Interviewer: The site mixes exposed aromatic and aliphatic side chains with charged residues and open strand backbone. How can an antibody cover the greasy parts while satisfying the polar ones? The target is dihydroorotate dehydrogenase from Shewanella, possibly just one domain.

Target sequence: MNTYGADWPEGAVIEMFGKRYKIAENLGRYGAVTSLEPNDDHFSARFFWEYGSDRAVLISTPNMPDGK

Starting antibody Fv: VH: EVQLVESGGGLVQPGGSLRLSCAASGFTSDDDFIHWVRQAPGKGLEWVASILLETGKTSYADSVKGRFTISADTSKNTAYLQMNSLRAEDTAVYYCARERPYRSGYIVILSGFDYWGQGTLVTVSS VL: DIQMTQSPSSLSASVGDRVTITCRASQSVYDDLAWYQQKPGKAPKLLIYSVSTLQSGVPSRFSGSRSGTDFTLTISSLQPEDFATYYCQQSGYSILRSTFGQGTKVEIK

Structure prediction before any mutation:
């Protein structure tokens, strides 16, 4: 129910391991992302929003600036 | 040892409805996707719909969106495809298939559709 | 939208031949590409996932590779039981975009 990151919308920007990604599809505990890094134009993957003690950080949503 | 069995196919008139079932045995993981894939006579494979059992999250091909609904009852190990407003072009053998994602570190890897049912024929004809 | 275009649509080959089937993606390259074999009257069978990972129980004469937006299935030495139709499938970073190629029918001379 209160699963970390499960309610993040498509198009949201997250940061994980110092890199930024855009959410293409959120499946709950994980989702499909595309890289926003300059040298990573074709990278896509599926990330768990949490891994060990690390977790993705929500940066922005499509209709709301940083801080939401 | 995972087995999927489709049922519920048959002859139906255009505009009609039909509910397909996909009964599963030999697996119980909430991590699985169940997919519906159809194949019109003499044609190729067309993905129709998917559901993630853990969350009930669904997705649909544009050709069926708004007319078809995928669902699952995990207590019965069964997925369903409710097909409404059927058209002649929906005539096909309908397969259900399983996909089990797995974890590599924080990465999720999709492993393809590794188990398929034998299919159930849906014929939409006047 | 991503489309997968398979080529050739059909081919004829002899037992022992090396056979190559190609799927071309209409845009950006993805690593979640699978290959399936389907024999008449049967459900498809998964051969390869993640471009090049061989599914358990699949003979080692099957292999997969990619170059840019072109994905290739190779049968190194065609056997009589390899007479079938082959499909690629791409699911990329979104399940909403799962797409099969049109199929390639392999016929034995």
């Amino acid at each position: 129910m209160n699963t970390y990151g499960a309610d993040w919308p498509e198009g949201a920007v997250i940061e994980m391991f110092g890199k930024r990604y855009k959410i293409a599809e959120n499946l709950g505990r994980y989702g499909a992302v595309t890289s926003l890094e300059p040298n990573d134009d074709h990278f896509s993957a599926r990330f768990f929003w949490e891994y060990g003690s690390d977790r993705a950080v929500l940066i922005s949503t499509p209709n709301m600036p940083d801080g939401k | 040892e995972v087995q999927l069995v489709e049922s519920g196919g048959g002859l139906v008139q255009p505009g009609g409805s039909l509910r397909l079932s996909c009964a599963a045995s030999g697996f119980t993981s909430d991590d699985d996707f169940i997919h519906w894939v159809r194949q019109a006579p003499g044609k190729g494979l067309e993905w129709v719909a998917s559901i993630l059992l853990e969350t009930g999250k669904t997705s649909y091909a544009d050709s069926v969106k708004g007319r078809f609904t995928i669902s699952a009852d995990t207590s019965k190990n069964t997925a369903y495809l409710q097909m409404n407003s059927l058209r002649a072009e929906d005539t096909a053998v309908y397969y259900c298939a399983r996909e089990r994602p797995y974890r590599s570190g924080y990465i999720v890897i999709l492993s393809g559709f590794d188990y398929w049912g034998q299919g159930t024929l849906v014929t939409v004809s006047s | 939208d991503i489309q997968m275009t398979q080529s050739p649509s059909s081919l004829s080959a002899s037992v022992g031949d090396r056979v190559t089937i190609t799927c071309r993606a209409s845009q950006s390259v993805y690593d979640d590409l699978a290959w399936y074999q389907q024999k008449p009257g049967k459900a498809p069978k998964l051969l390869i996932y993640s471009v090049s990972t061989l599914q358990s129980g699949v003979p080692s004469r099957f292999s997969g590779s990619r170059s840019g937006t072109d994905f290739t299935l190779t049968i190194s030495s065609l056997q009589p039981e390899d007479f079938a139709t082959y499909y690629c499938q791409q699911s990329g970073y979104s399940i909403l975009r799962s797409t099969f190629g049109q199929g390639t029918k392999v016929e034995i001379k």

Designer: All structures here are modelled, and every effect on binding comes from calculation rather than experiment. Numbering is sequential along each chain. Antibody residues are marked heavy or light; the rest are the target's.

Interviewer: Would heavy T55M+G105V likely compromise the antibody's hold?

Designer: Yes, the predicted hold loosens. Heavy Met55 in CDR-H2 settles against Gly28 and heavy Val105 in CDR-H3 against Tyr51, both previously just grazed, while light Tyr93 leaves Ala24. The added bulk may disturb the fit.

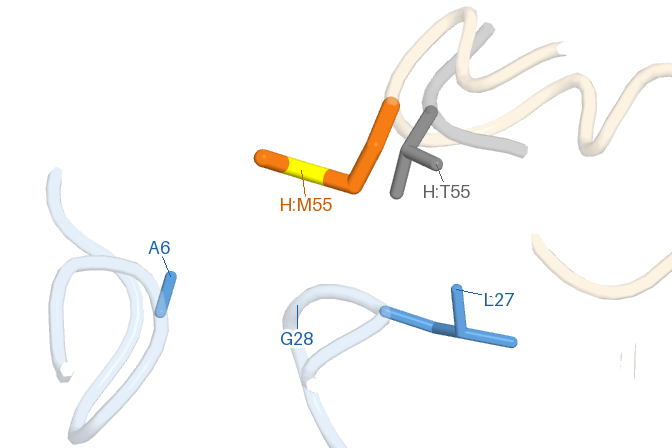
Heavy T55M near target Leu27 and Gly28, with the old side chain gray, the new orange and the target blue. Here and below, any dashes link polar atoms that lie close in one sampled model; the text follows the consensus of the predictions, so the two can differ.

Interviewer: Could heavy Y106K+I107V with light V29R weaken the interaction?

Designer: Unlikely; it should stay similar. Heavy Lys106 loses Met16 but keeps the tyrosine's other contacts, including its backbone hydrogen bond to Phe48. Heavy Val107 still meets Phe47, and light Arg29 in CDR-L1 reaches Asp41 and His42. Gains and losses may cancel.

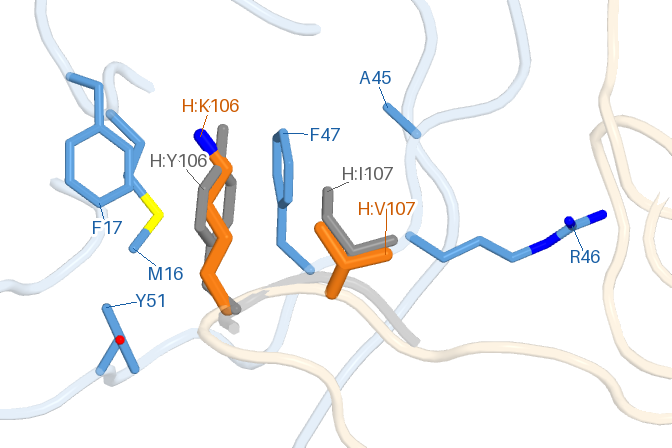
Heavy Y106K+I107V near target Met16, Phe17, Phe47 and Tyr51.

Interviewer: Would heavy L52E with light S94L+I95Y be preferred over the current lead?

Designer: No, the lead is predicted to bind far better. The variant cannot be placed reliably. Heavy Leu52 and light Ile95 both lie against Leu27 in the lead, so charge or bulk there may be unwelcome.

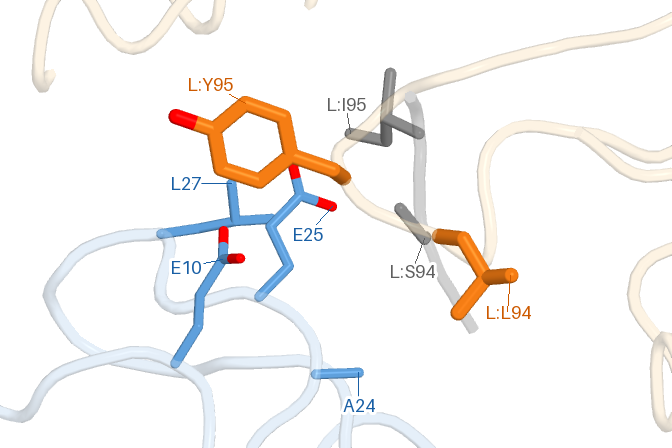
Light S94L+I95Y, laid onto the earlier pose, near target Glu25 and Leu27.

Interviewer: Would heavy V108Q with light I95Y compromise the hold?

Designer: Yes, probably. Heavy Gln108 keeps valine's contacts and adds a hydrogen bond to target Tyr30. Light Tyr95 in CDR-L3, however, gives up Leu27 and the backbone hydrogen bond to Glu25, and heavy Phe33 also leaves Leu27.

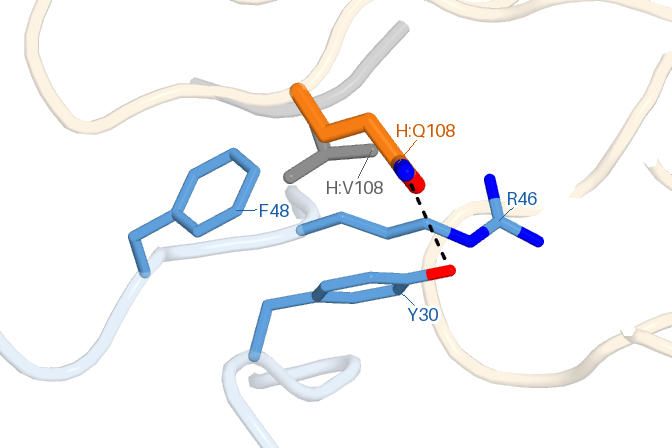
Heavy V108Q among target Tyr30, Arg46 and Phe48.

Interviewer: Could heavy R103Y+V108F with light I95M weaken the interaction?

Designer: Yes, it likely weakens it greatly. Heavy Tyr103 lacks arginine's hydrogen bond to the Glu50 backbone, and heavy Phe108 loses Phe48. Light Met95 broadens its contacts, so the heavy substitutions are the likelier cause, though neither is isolated.

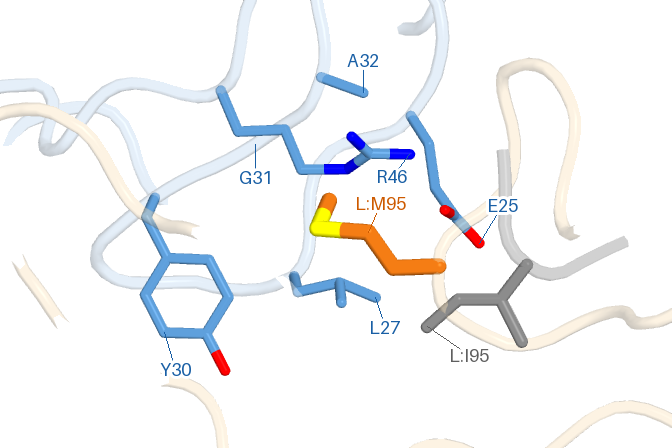
Light I95M near target Glu25, Leu27, Tyr30 and Arg46.

Interviewer: Would heavy V108Q alone be preferred?

Designer: No, the lead is expected to bind far better. Despite the hydrogen bond to target Tyr30, the antibody shifts: heavy Phe33 and Leu52 leave Leu27, and light Gly92 loses its backbone bond to Arg46. This spot between aromatic rings seems to suit a compact, nonpolar side chain.

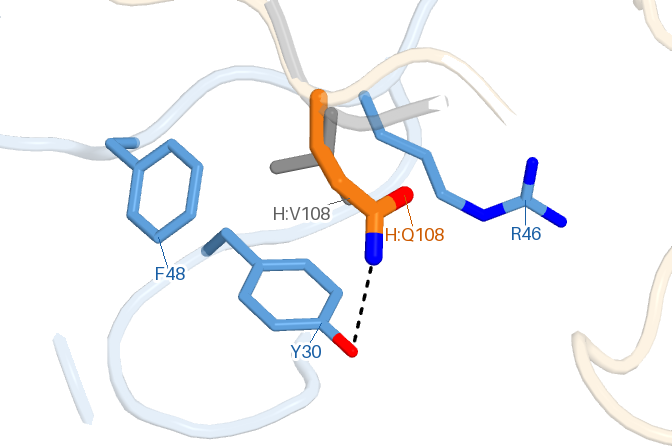
Heavy V108Q beside target Tyr30, Arg46 and Phe48.

Interviewer: Would heavy F33R with light D31S loosen the hold?

Designer: Yes, sharply in the prediction, with no dependable placement. Light Asp31 has no consistent target contact, whereas heavy Phe33 in CDR-H1 covers Leu27. Putting a charge against that leucine is the more plausible problem.

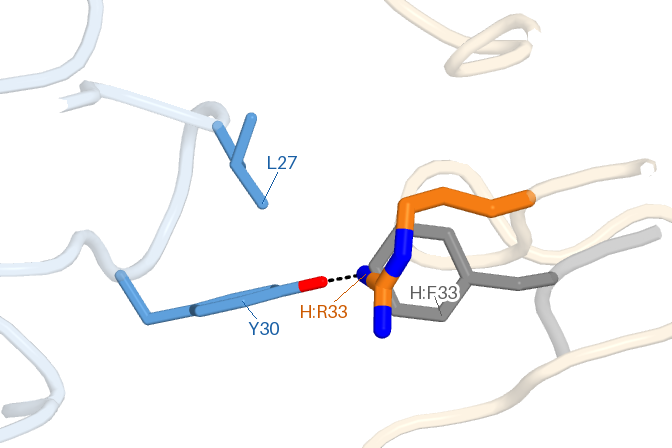
Heavy F33R near target Leu27 and Tyr30.

Interviewer: Could heavy P101V weaken the interaction?

Designer: Unlikely; it should strengthen it, and this becomes the current lead. Proline only brushes target Tyr30, while valine nestles against both that ring and Phe48, probably burying more nonpolar surface. Heavy Tyr106 also trades Phe47 for Glu50 and Asp54, and heavy Val108 picks up Phe47.

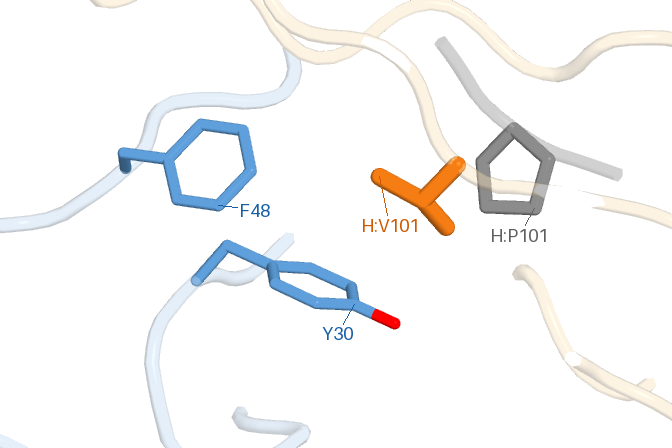
Heavy P101V beside target Tyr30 and Phe48.

Interviewer: Would heavy Y106F+L110T be preferred?

Designer: Yes, it is predicted to bind better and takes the lead. Heavy Phe106 keeps tyrosine's contacts, suggesting the hydroxyl is dispensable. Heavy Thr110, like leucine, only skims Arg46, but light Ser91 gains a hydrogen bond to that arginine. Neither substitution can claim the credit alone.

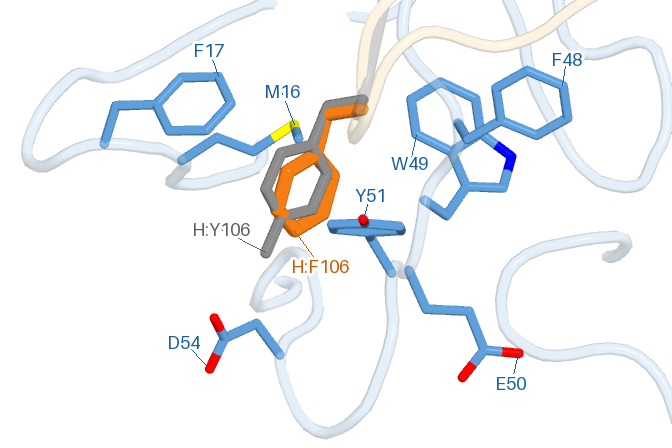
Heavy Y106F among target Met16, Phe17, Glu50, Tyr51 and Asp54.

Interviewer: Would heavy R103E+F106I with light I95W compromise the hold?

Designer: Yes, likely severely. Heavy Glu103 removes a positive charge near Arg29 but loses the bond to the Glu50 backbone. Heavy Ile106 leaves Glu50 and Asp54, while light Trp95 loses its backbone bond to Glu25. The bond between light Ser91 and Arg46 also disappears.

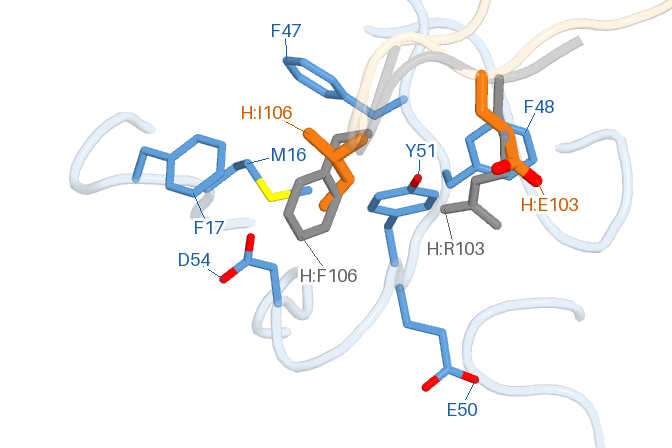
Heavy R103E+F106I near target Phe17, Phe48, Glu50 and Tyr51.

Interviewer: Could heavy G105L with light S94A weaken the interaction?

Designer: Yes, it likely does. Heavy Leu105 leans on Tyr51, which glycine hardly reaches, but light Ala94 lacks the hydroxyl that bonds to Glu25. Either that loss or a less flexible CDR-H3 could be responsible.

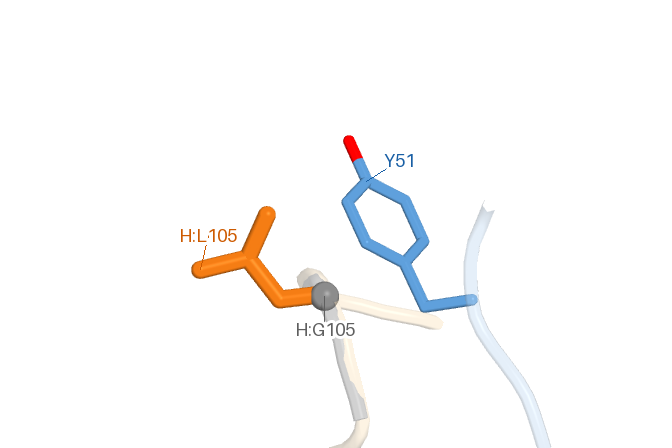
Heavy G105L beside target Tyr51.

Interviewer: Would heavy Y102M+T110L with light I95M be preferred?

Designer: Yes, it should bind better, making it the current lead. Heavy Met102 and the restored heavy Leu110 remain peripheral. Light Met95 keeps isoleucine's contacts and adds Gly31, perhaps because an unbranched chain fits more easily. Heavy Phe33, Glu54 and Ile107 lose some packing, so contacts explain the gain only partly.

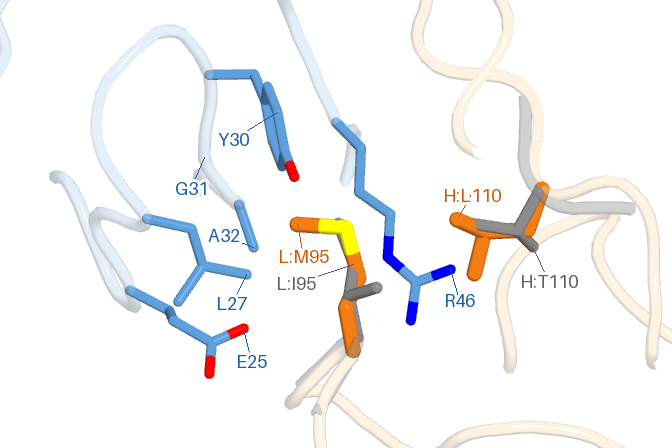
Light I95M and heavy T110L near target Leu27, Tyr30, Gly31 and Arg46.

Interviewer: Would heavy R103I loosen the hold?

Designer: Yes, the modelled hold is far weaker. Isoleucine keeps Phe48 and adds Tyr51, but its side chain cannot hydrogen-bond to the Glu50 backbone, and light Ser91 lets go of Arg46. Arginine apparently earns its place by combining a greasy stem with a polar tip.

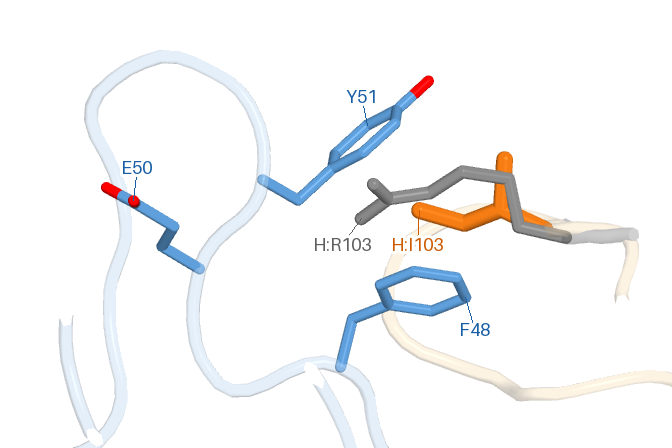
Heavy R103I near target Phe48, Glu50 and Tyr51.

Interviewer: Could heavy R103P+G105D+F106Y weaken the interaction?

Designer: Yes, it likely weakens it. Heavy Pro103 also forfeits the Glu50 bond, and heavy Asp105 makes only glancing contact. Heavy Tyr106 keeps Met16 and Phe17 and gains Phe47, but withdraws from Trp49, Glu50, Tyr51, Asp54 and Arg55.

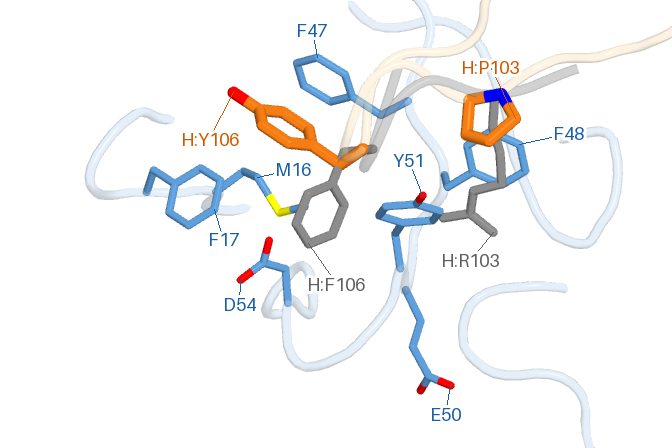
Heavy R103P+F106Y near target Met16, Phe17, Phe48 and Glu50.

Interviewer: Would heavy F106Y+L110P be preferred?

Designer: No, the lead should bind far better. Heavy Tyr106 loses Trp49 and Arg55, and heavy Pro110 has no consistent target contact. Light Ser91 and Met95 lose their bonds to Arg46 and Glu25, hinting that proline distorts CDR-H3 and unsettles the neighbouring light chain.

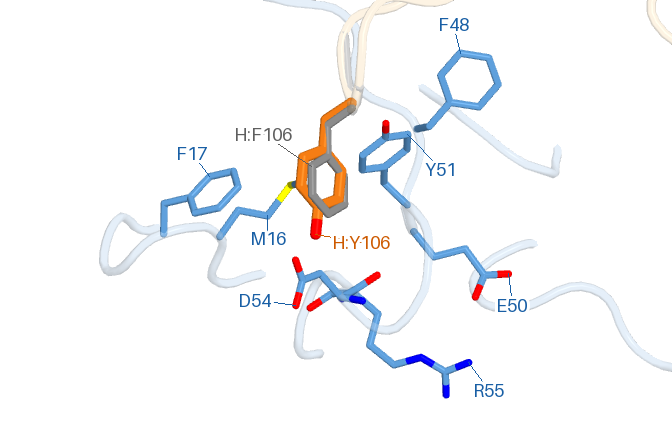
Heavy F106Y near target Met16, Phe17, Tyr51 and Arg55.

Interviewer: Would heavy D31Y compromise the hold?

Designer: Unlikely; it probably stays the same, and the lead stands. Tyrosine gives up the CDR-H1 salt bridge to Arg29, but neighbouring heavy Asp32 forms one instead, which may compensate.

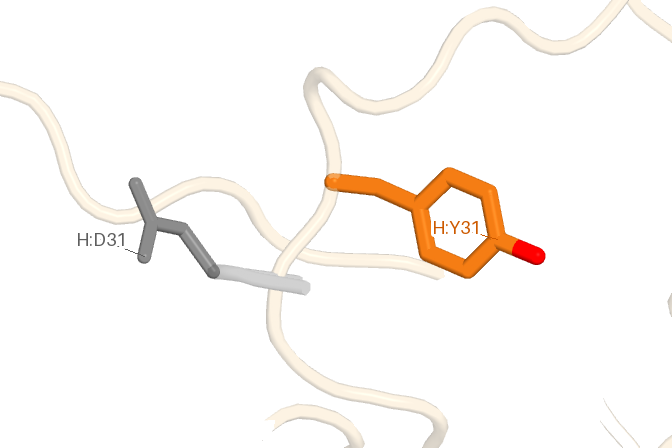
Heavy D31Y, with the old antibody laid onto the new pose and no target residue close enough to draw.

Interviewer: Could heavy V101L+G105I with light Y30D weaken the interaction?

Designer: Yes, probably. Heavy Leu101 keeps valine's aromatic partners, and heavy Ile105 meets Tyr51, while heavy Phe106 loses Trp49. Light Asp30 gains a salt bridge to Arg46 and a backbone bond to Ser44, but sheds tyrosine's packing against Ala45 and Arg46. Exposed polar bonds may not repay that loss.

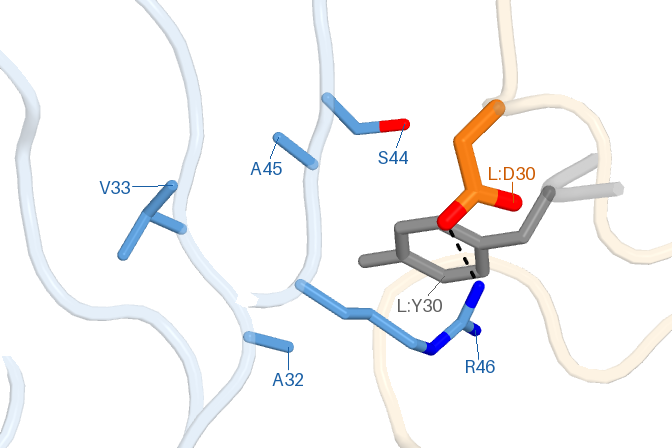
Light Y30D near target Ser44, Ala45 and Arg46.

Interviewer: Would heavy F106N with light S94R be preferred?

Designer: No, the lead is predicted to bind better. Heavy Asn106 adds a hydrogen bond to the Phe48 backbone, but of the ring's broad packing only Met16 and Phe17 remain. Light Arg94 swaps the hydrogen bond to Glu25 for a salt bridge to Glu10. The new polar contacts seem insufficient compensation.

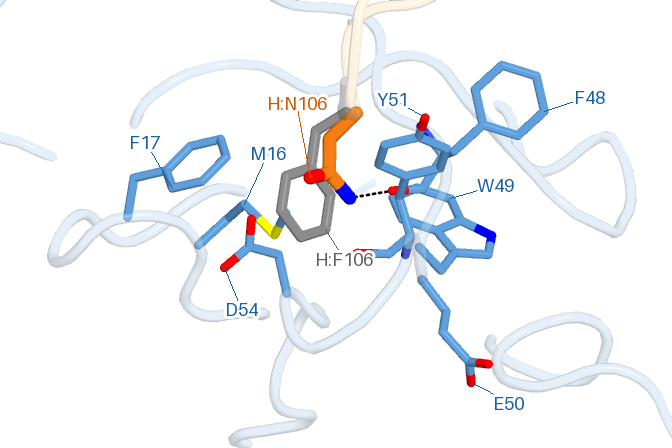
Heavy F106N near target Met16, Phe17, Phe48 and Tyr51.

Interviewer: Which design comes out best?

Designer: The one carrying heavy P101V+Y102M+Y106F and light I95M. It is predicted to bind far better than the start, with a confidently modelled interface.

Final sequence: VH: EVQLVESGGGLVQPGGSLRLSCAASGFTSDDDFIHWVRQAPGKGLEWVASILLETGKTSYADSVKGRFTISADTSKNTAYLQMNSLRAEDTAVYYCARERVMRSGFIVILSGFDYWGQGTLVTVSS VL: DIQMTQSPSSLSASVGDRVTITCRASQSVYDDLAWYQQKPGKAPKLLIYSVSTLQSGVPSRFSGSRSGTDFTLTISSLQPEDFATYYCQQSGYSMLRSTFGQGTKVEIK

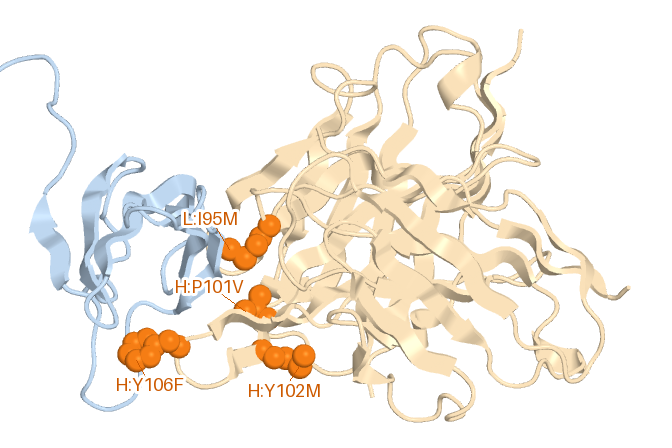
The final complex, with the target pale blue, the antibody pale orange and side chains differing from the start as orange spheres.

Interviewer: What does this target want from a binder?

Designer: The predictions favor a CDR-H3 whose backbone pairs with Phe48 and Arg46 through heavy positions 106 and 108. They favor compact valines at heavy 101 and 108 against target Tyr30 and Phe48, and arginine at heavy 103 to reach the Glu50 backbone. Phenylalanine at heavy 106 covers Met16, Phe17 and the loop around Tyr51, though that position tolerates some variation.

Around Leu27, they favor nonpolar side chains such as heavy Leu52 and light Met95. Light Tyr30, Asp32, Ser91 and Gly92 surround Arg46, light Ser94 bonds to Glu25, and Arg29 pairs with nearby acidic residues whose exact position seems flexible.

The clearest things to avoid are glutamine at heavy 108 and losing the polar tip at heavy 103. Charge at heavy 33 or 52, aromatics at light 95, proline at heavy 110 and replacements for heavy Gly105 also fare poorly in the predictions, though only in combination with other substitutions.